# Recognition of ribosomal silencing factor RsfS by a helical minibinder

A methionine, set beside a tryptophan on a helix, marks one edge of a binding site on ribosomal silencing factor RsfS from Actinomycetota. The site continues across several strands and their neighboring loops. Here it was paired with an 80-residue, three-helix minibinder. Every structure and binding outcome below was computed, and none was measured.

Target sequence: MSAAPESLKMAEVAALAAADKLGHDITVIDVSEQLVITDLFVIASADNERQVNAIVDEVEDKLREAGHKPARREGTREGRWVLLDYVDIVVHIQHAEERTLYALDRMWKDCPVIEIEGL

Starting binder sequence: MSRSAGASYRRRARAQREFMTRLTRFRMAAPSGDEEELREALEELLEALEEAVEIVGNERFLRLAENVEEYIDEILEARR

Modelled complex:
Amino acid sequence: MSAAPESLKMAEVAALAAADKLGHDITVIDVSEQLVITDLFVIASADNERQVNAIVDEVEDKLREAGHKPARREGTREGRWVLLDYVDIVVHIQHAEERTLYALDRMWKDCPVIEIEGL
Amino acid sequence: MSRSAGASYRRRARAQREFMTRLTRFRMAAPSGDEEELREALEELLEALEEAVEIVGNERFLRLAENVEEYIDEILEARR
Repeated sequence: MSAAPESLKMAEVAALAAADKLGHDITVIDVSEQLVITDLFVIASADNERQVNAIVDEVEDKLREAGHKPARREGTREGRWVLLDYVDIVVHIQHAEERTLYALDRMWKDCPVIEIEGL
Repeated sequence: MSRSAGASYRRRARAQREFMTRLTRFRMAAPSGDEEELREALEELLEALEEAVEIVGNERFLRLAENVEEYIDEILEARR
């Protein structure tokens, strides 16, 4: 496990921000041994599109306060999913009714899960 | 920074990002019921996966690629 300390701090900020907006099934996965540029993948679920957007806004706000801006964003304008690419970490926020969360866990089943205090 | 090392890193990073973006798009298209959207997302994912395997290509990434291929097969079987 070789994720950088700053990446771990970013992932903690993002995960706690998602929890503050009542995100659930929040998971941090250490992908640093499988991927070239990214250390951590942060995944959060929300129950509706408004909550997806609220989580995204909070994550961006808290990471901005910590000095980080996303390199790019992907997602639908309807807010069913958003991907925030911070290079060192990638934050994925999605509607809970999507079964893709379980498939995401399966696809990275060989990677360690990072425990975040306060979740 | 060596020109070769920097260019190789950036090329691998781009291939990885494109793969991850297309994977996310396919995952979101799978429950939608729109066959044209799913087909397009799948074609783009397979192209990005093939490129990322070639460019990034370490042993651990290849294992991820196998898991993704299994996921794709499951989605396609479920939809017929």

At the start, binder helix 1 ran from the target loop bearing V36 and I37 across to target W81, while helix 3 lay against target M107 and W108. Each trial altered the best design so far, called the parent, and was compared with it.

Trial 1. With T21R, the binder was predicted to bind about as well as before. In helix 1, threonine had hydrogen-bonded to target R72 and rested on target E74. Arginine formed a salt bridge with that glutamate but brought its positive charge near R72. Binder M28 gained contact with target T76, while binder R17 and R27 lost hydrogen bonds. Gains and losses may have cancelled, and the parent was retained.

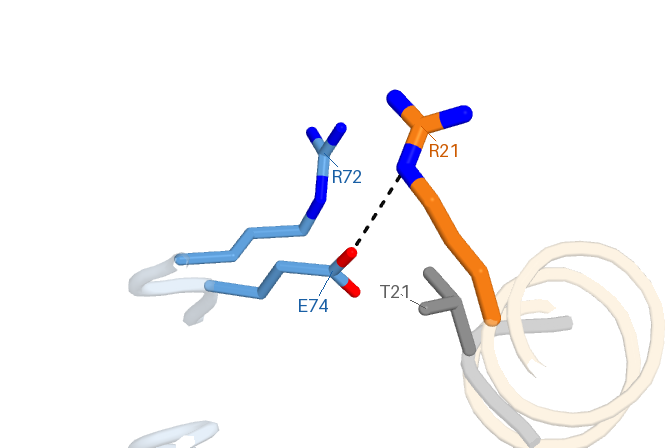
T21R beside target R72 and E74, with the old side chain gray, the new one orange and target residues blue. The close-ups each come from a single predicted structure, whose polar contacts are dashed; the text follows the consensus of the predictions, so the two can differ.

Trial 2. The R27N+A78R variant was predicted to associate more readily than the parent. In helix 1, R27 had hydrogen-bonded to target Q94 and T100 and touched target L104 and M107; the shorter asparagine lay against target W81 instead. In helix 3, where alanine had made no lasting contact, R78 hydrogen-bonded to the backbone of target L101. The backbone of binder A30 also gained a hydrogen bond to target Y102. This trial could not separate the two replacements, and both were carried forward.

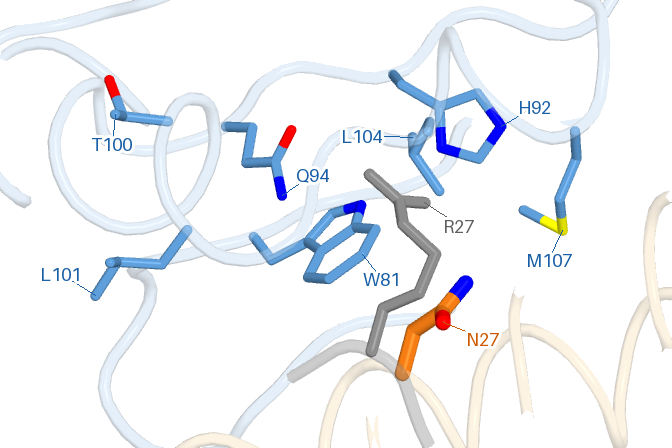
R27N with target W81, Q94, T100, L104 and M107.

Trial 3. All told, the R78N variant bound no differently in the prediction. Asparagine gave up the hydrogen bond to target L101, but also removed a positive charge from the vicinity of target R106. This suggested that R78 contributed little on balance and that R27N had mattered more in trial 2, although it was never tried alone. The parent kept R78.

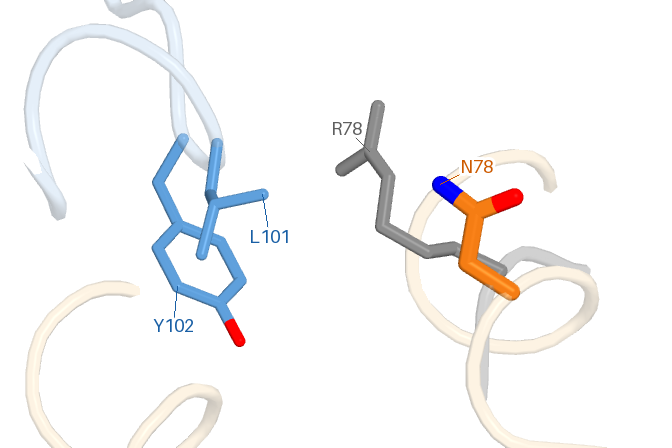
R78N with target L101 and Y102.

Trial 4. The N67L replacement compromised predicted affinity. From helix 3, asparagine had touched target M107 and hydrogen-bonded both to its backbone and to target D110. With leucine, the binder could not be placed reliably on the target. A hydrocarbon side chain cannot make those hydrogen bonds, which may explain the loss. N67 stayed.

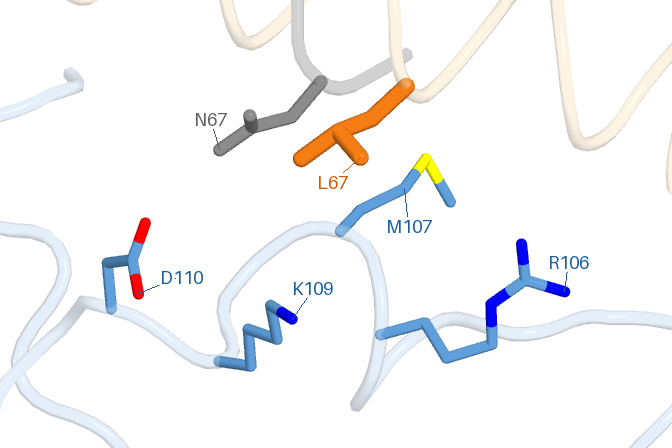
N67L with target R106, M107, K109 and D110.

Trial 5. As for L64W, modelled binding ended up about where it had been. Leucine in helix 3 had rested against target W108. Tryptophan preserved that contact, reached target Q34 and L35, and hydrogen-bonded to the backbone of target M107. Binder N67, however, lost its own bond to that backbone, and binder R60 lost contact with target Q34. The larger ring appeared merely to exchange interactions, and it was not adopted.

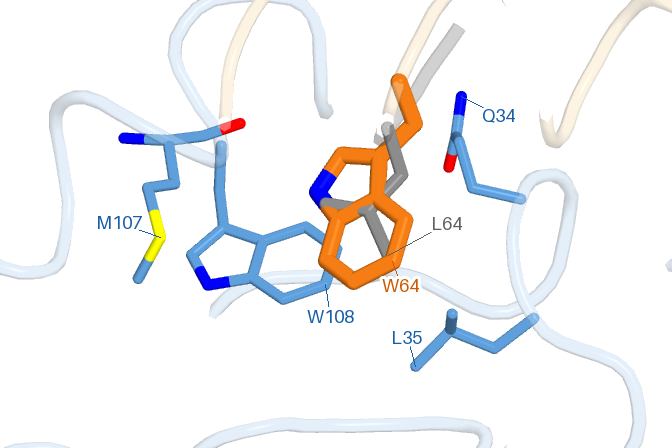
L64W with target Q34, L35, M107 and W108.

Trial 6. The Y9Q+N67Y variant was expected to associate less readily than the parent. Y9 in helix 1 had covered target V36 and I37, and N67 had supplied hydrogen bonds at target M107 and D110. No dependable arrangement emerged for the new complex. Either the loss of an aromatic ring beside the hydrophobic loop or added bulk at position 67 could have been responsible. Both replacements were dropped.

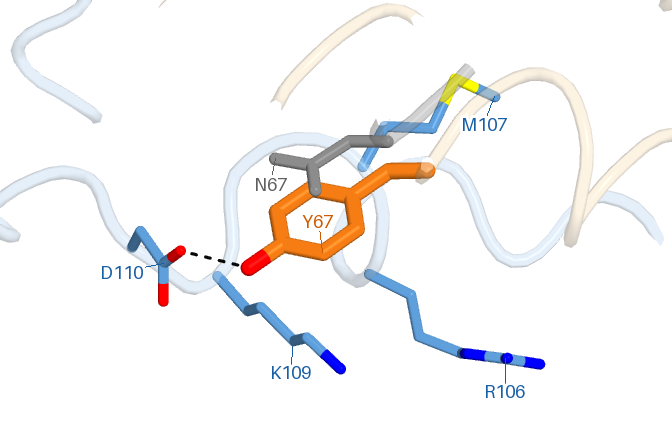
N67Y with target R106, M107, K109 and D110.

Trial 7. Overall, the L23Y variant was computed to bind more weakly. Leucine in helix 1 had touched target M107, and tyrosine reached target L104 as well. Binder M20 and L64 also gained contact with M107, but binder Y71 lost it, and binder A30 and P31 lost their interactions with target Y102 and E98, respectively. The bulkier ring may have shifted the binder at the expense of the end of helix 1. Leucine was retained.

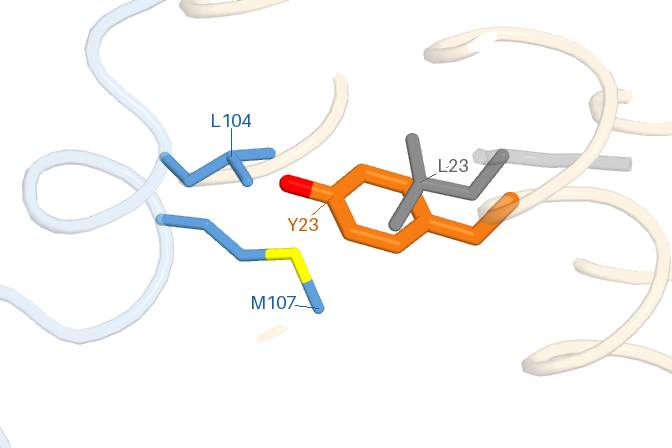
L23Y with target L104 and M107.

Trial 8. The L64M+N67D replacements lowered predicted affinity. The original helix 3 pair had engaged target W108, M107 and D110, whereas the variant's placement was too uncertain to assign contacts. Aspartate lacks asparagine's hydrogen-bond donor and could repel target D110, though a cost from methionine could not be excluded. The parent was unchanged.

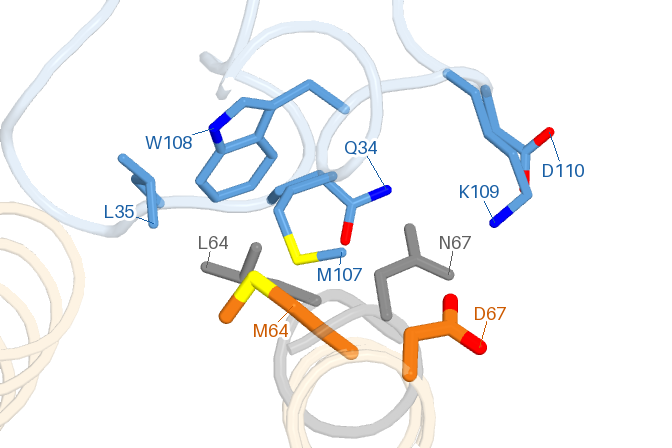
L64M+N67D with target Q34, L35, M107, W108 and D110.

Trial 9. With T21R, now on the R27N+A78R parent, the binder was predicted to bind better. Here threonine had only grazed target R72 and E74. Arginine lay against R72 despite their shared charge, and binder M28 gained contact with target E74. Arginines can stack against one another, and such contact may have outweighed repulsion. Unlike in trial 1, there was also no threonine hydrogen bond to sacrifice. The replacement was carried forward.

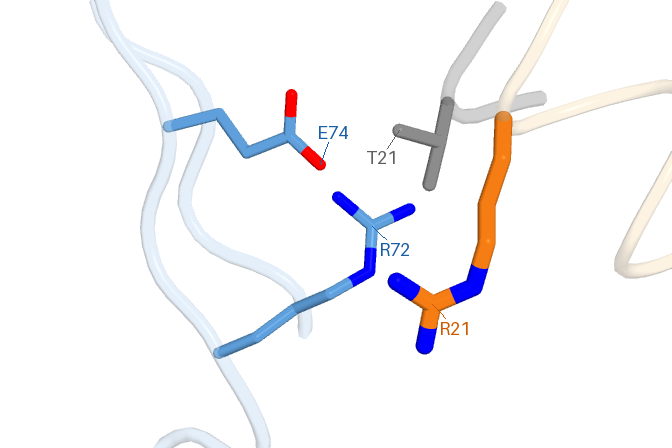
T21R with target R72 and E74.

Trial 10. The L23S variant was predicted to associate far less readily than the parent. Leucine had given target M107 a nonpolar partner, and with small, polar serine no trustworthy binding geometry was found. Taken with L23Y, this suggested that the position needed a hydrophobic side chain of moderate size. L23 remained.

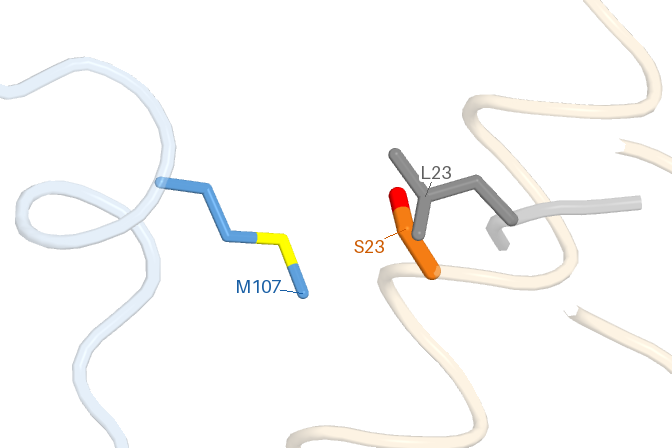
L23S with target M107.

Trial 11. All told, the R60P variant bound more strongly in the model. Near the start of helix 3, arginine had formed a salt bridge with target E33. Proline still touched E33 and added contact with target Q34, to which its backbone hydrogen-bonded. Binder N27 also reached target L104. Proline is often well tolerated in a helix's first turn, and its rigidity may have helped seat the binder against this loop. It joined the parent.

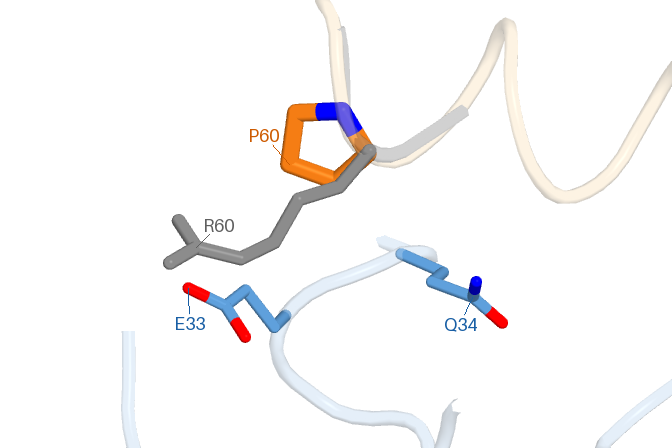
R60P with target E33 and Q34.

Trial 12. The F19W replacement compromised computed affinity. Phenylalanine in helix 1 had made no persistent target contact, and tryptophan only brushed target L35 and W108. Binder Q16 traded a hydrogen bond with the backbone of target Q34 for one with that of target I37. Binder M20 lost target L35, and binder N27 lost target L104. The added bulk seemed to disturb its neighbors for little return, and it was discarded.

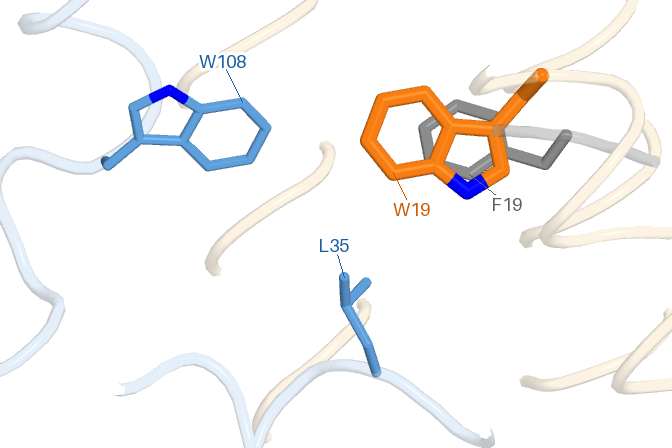
F19W with target L35 and W108.

Trial 13. As for R21I, predicted binding ended up far worse. Isoleucine still touched target R72 and removed the like-charge pairing, while binder R17 and R25 gained salt bridges to target D85 and E74, respectively. These contacts did not explain the decline. Isoleucine and threonine both branch close to the backbone, so a long, flexible side chain may simply have suited this parent better. R21 was kept.

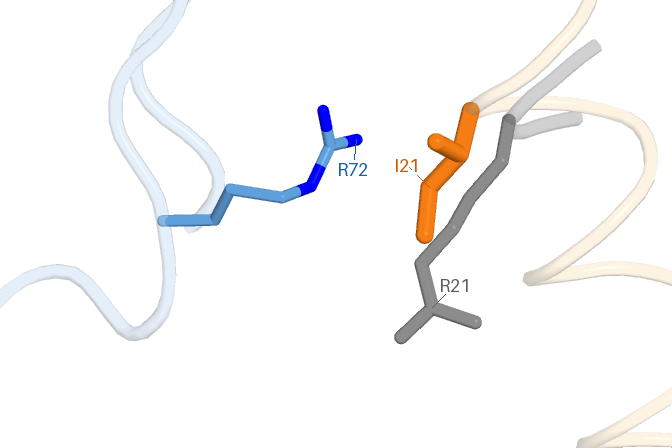
R21I with target R72.

Trial 14. The M20F variant was expected to associate much less readily than the parent. Methionine in helix 1 had nestled among target L35, F41 and W108. Phenylalanine kept F41 but exchanged the others for target L83 and V90, and binder R17 came near the like charge of target R72. A rigid ring apparently could not follow the contours that flexible methionine did. The parent stood.

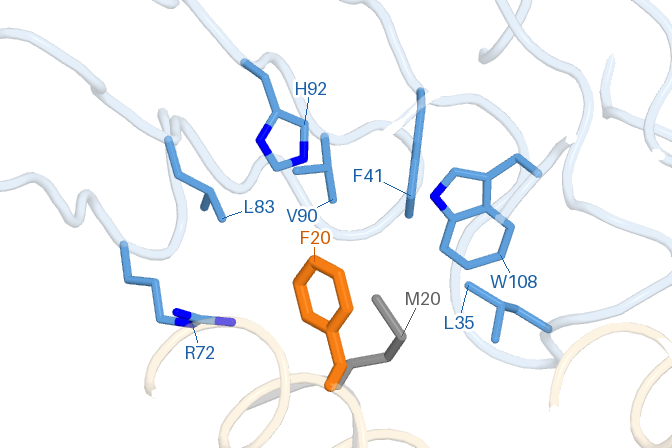
M20F with target L35, F41, L83, V90 and W108.

Trial 15. Overall, the P31L variant was computed to bind far more weakly. At the end of helix 1, proline had rested on target E98 and Y102. Leucine retained both and added target W81, while binder N27 lost target L104. The contacts hardly accounted for so large a loss; proline's constraint on the backbone may have mattered. P31 was retained.

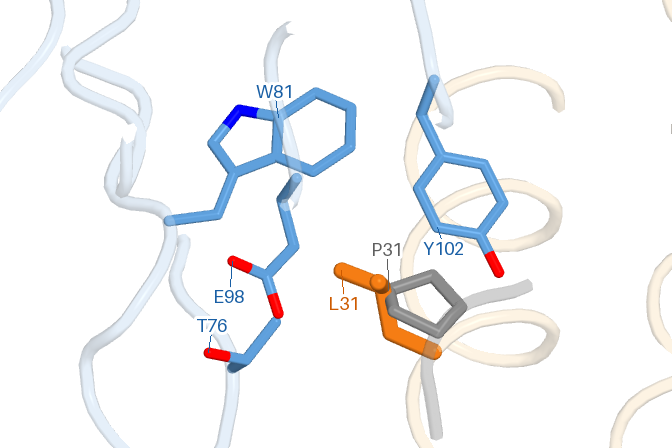
P31L with target T76, W81, E98 and Y102.

Trial 16. The T24K replacement sharply reduced predicted affinity. Threonine in helix 1 had sat against L83 on a target strand. Lysine kept that contact and reached target E74, but placed its charge near target R72. Binder M20 and N27 lost target L35 and L104, respectively. Crowding and repulsion were both plausible causes, and threonine stayed.

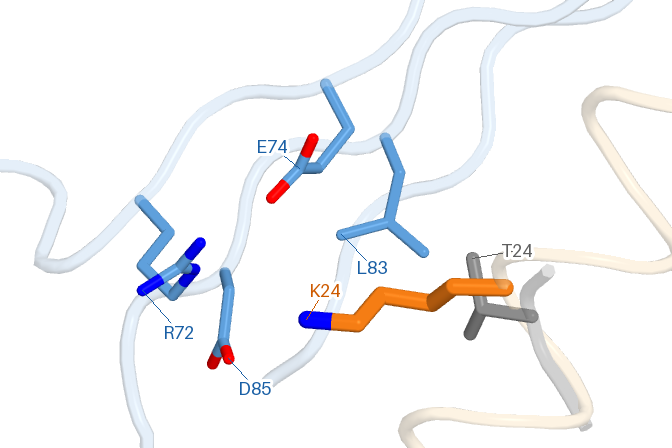
T24K with target R72, E74, L83 and D85.

Trial 17. With L64R, the binder was predicted to bind far worse. Leucine had lain against target Q34 and W108. Arginine kept W108, hydrogen-bonded to target Q34 and the M107 backbone, and formed a salt bridge with target D110, but binder N27, M28 and P60 each lost contacts. Since tryptophan had been tolerated here in an earlier parent, the cost of partly burying a charge seemed a likelier cause than size. The replacement was not kept.

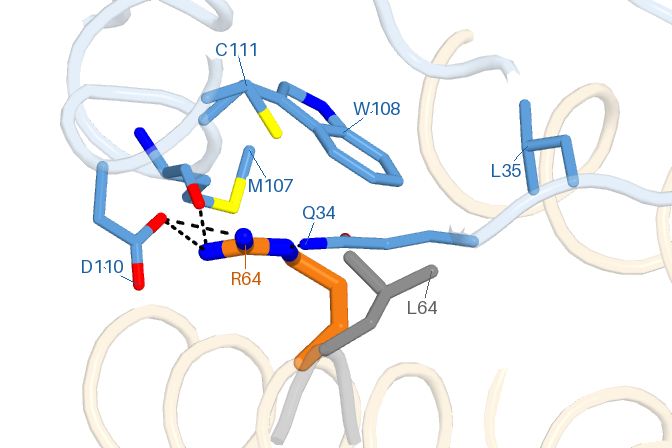
L64R with target Q34, L35, M107, W108 and D110.

The best design was that of trial 11, carrying T21R+R27N+R60P+A78R. It was predicted to bind far better than the starting design, and its interface was modelled with confidence.

Final binder sequence: MSRSAGASYRRRARAQREFMRRLTRFNMAAPSGDEEELREALEELLEALEEAVEIVGNEPFLRLAENVEEYIDEILERRR

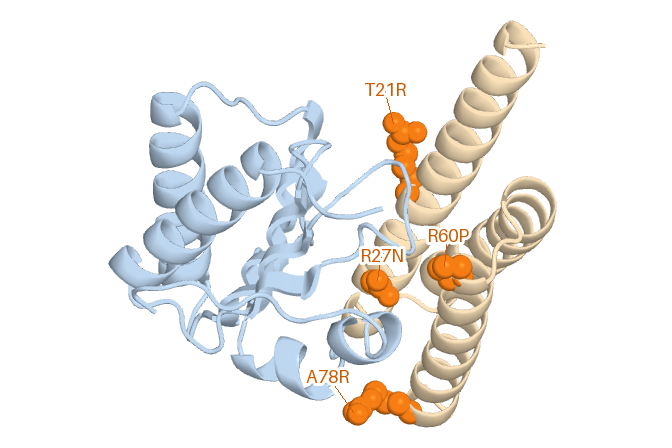
The whole final complex, with the target pale blue, the binder pale orange and the side chains of T21R+R27N+R60P+A78R as orange spheres.

For this target, the predictions favored a closely fitted hydrophobic core: flexible binder M20 among target L35, F41 and W108, medium-sized binder L23 on target M107, and leucine or tryptophan at binder position 64 against target W108. Beside that core they favored binder N67, whose amide could hydrogen-bond to the target's M107 backbone and D110. Every variant lacking it fared worse, although only N67L isolated the position.

Along the rest of binder helix 1, the predictions favored a long arginine at 21 against target R72 (once R27N+A78R was present), compact threonine at 24 on target L83, probably asparagine at 27 on target W81, and proline at 31 beside target Y102. In helix 3, proline at 60 suited the target's E33 and Q34 loop, while position 78 accepted arginine or asparagine. They argued against larger aromatic side chains at binder positions 19, 20 and 23, a small polar one at 23, isoleucine at 21, leucine at 31, and positive charge at 24 or 64. Added salt bridges were a poor guide to predicted affinity, which appeared to depend more on the fit of the whole interface.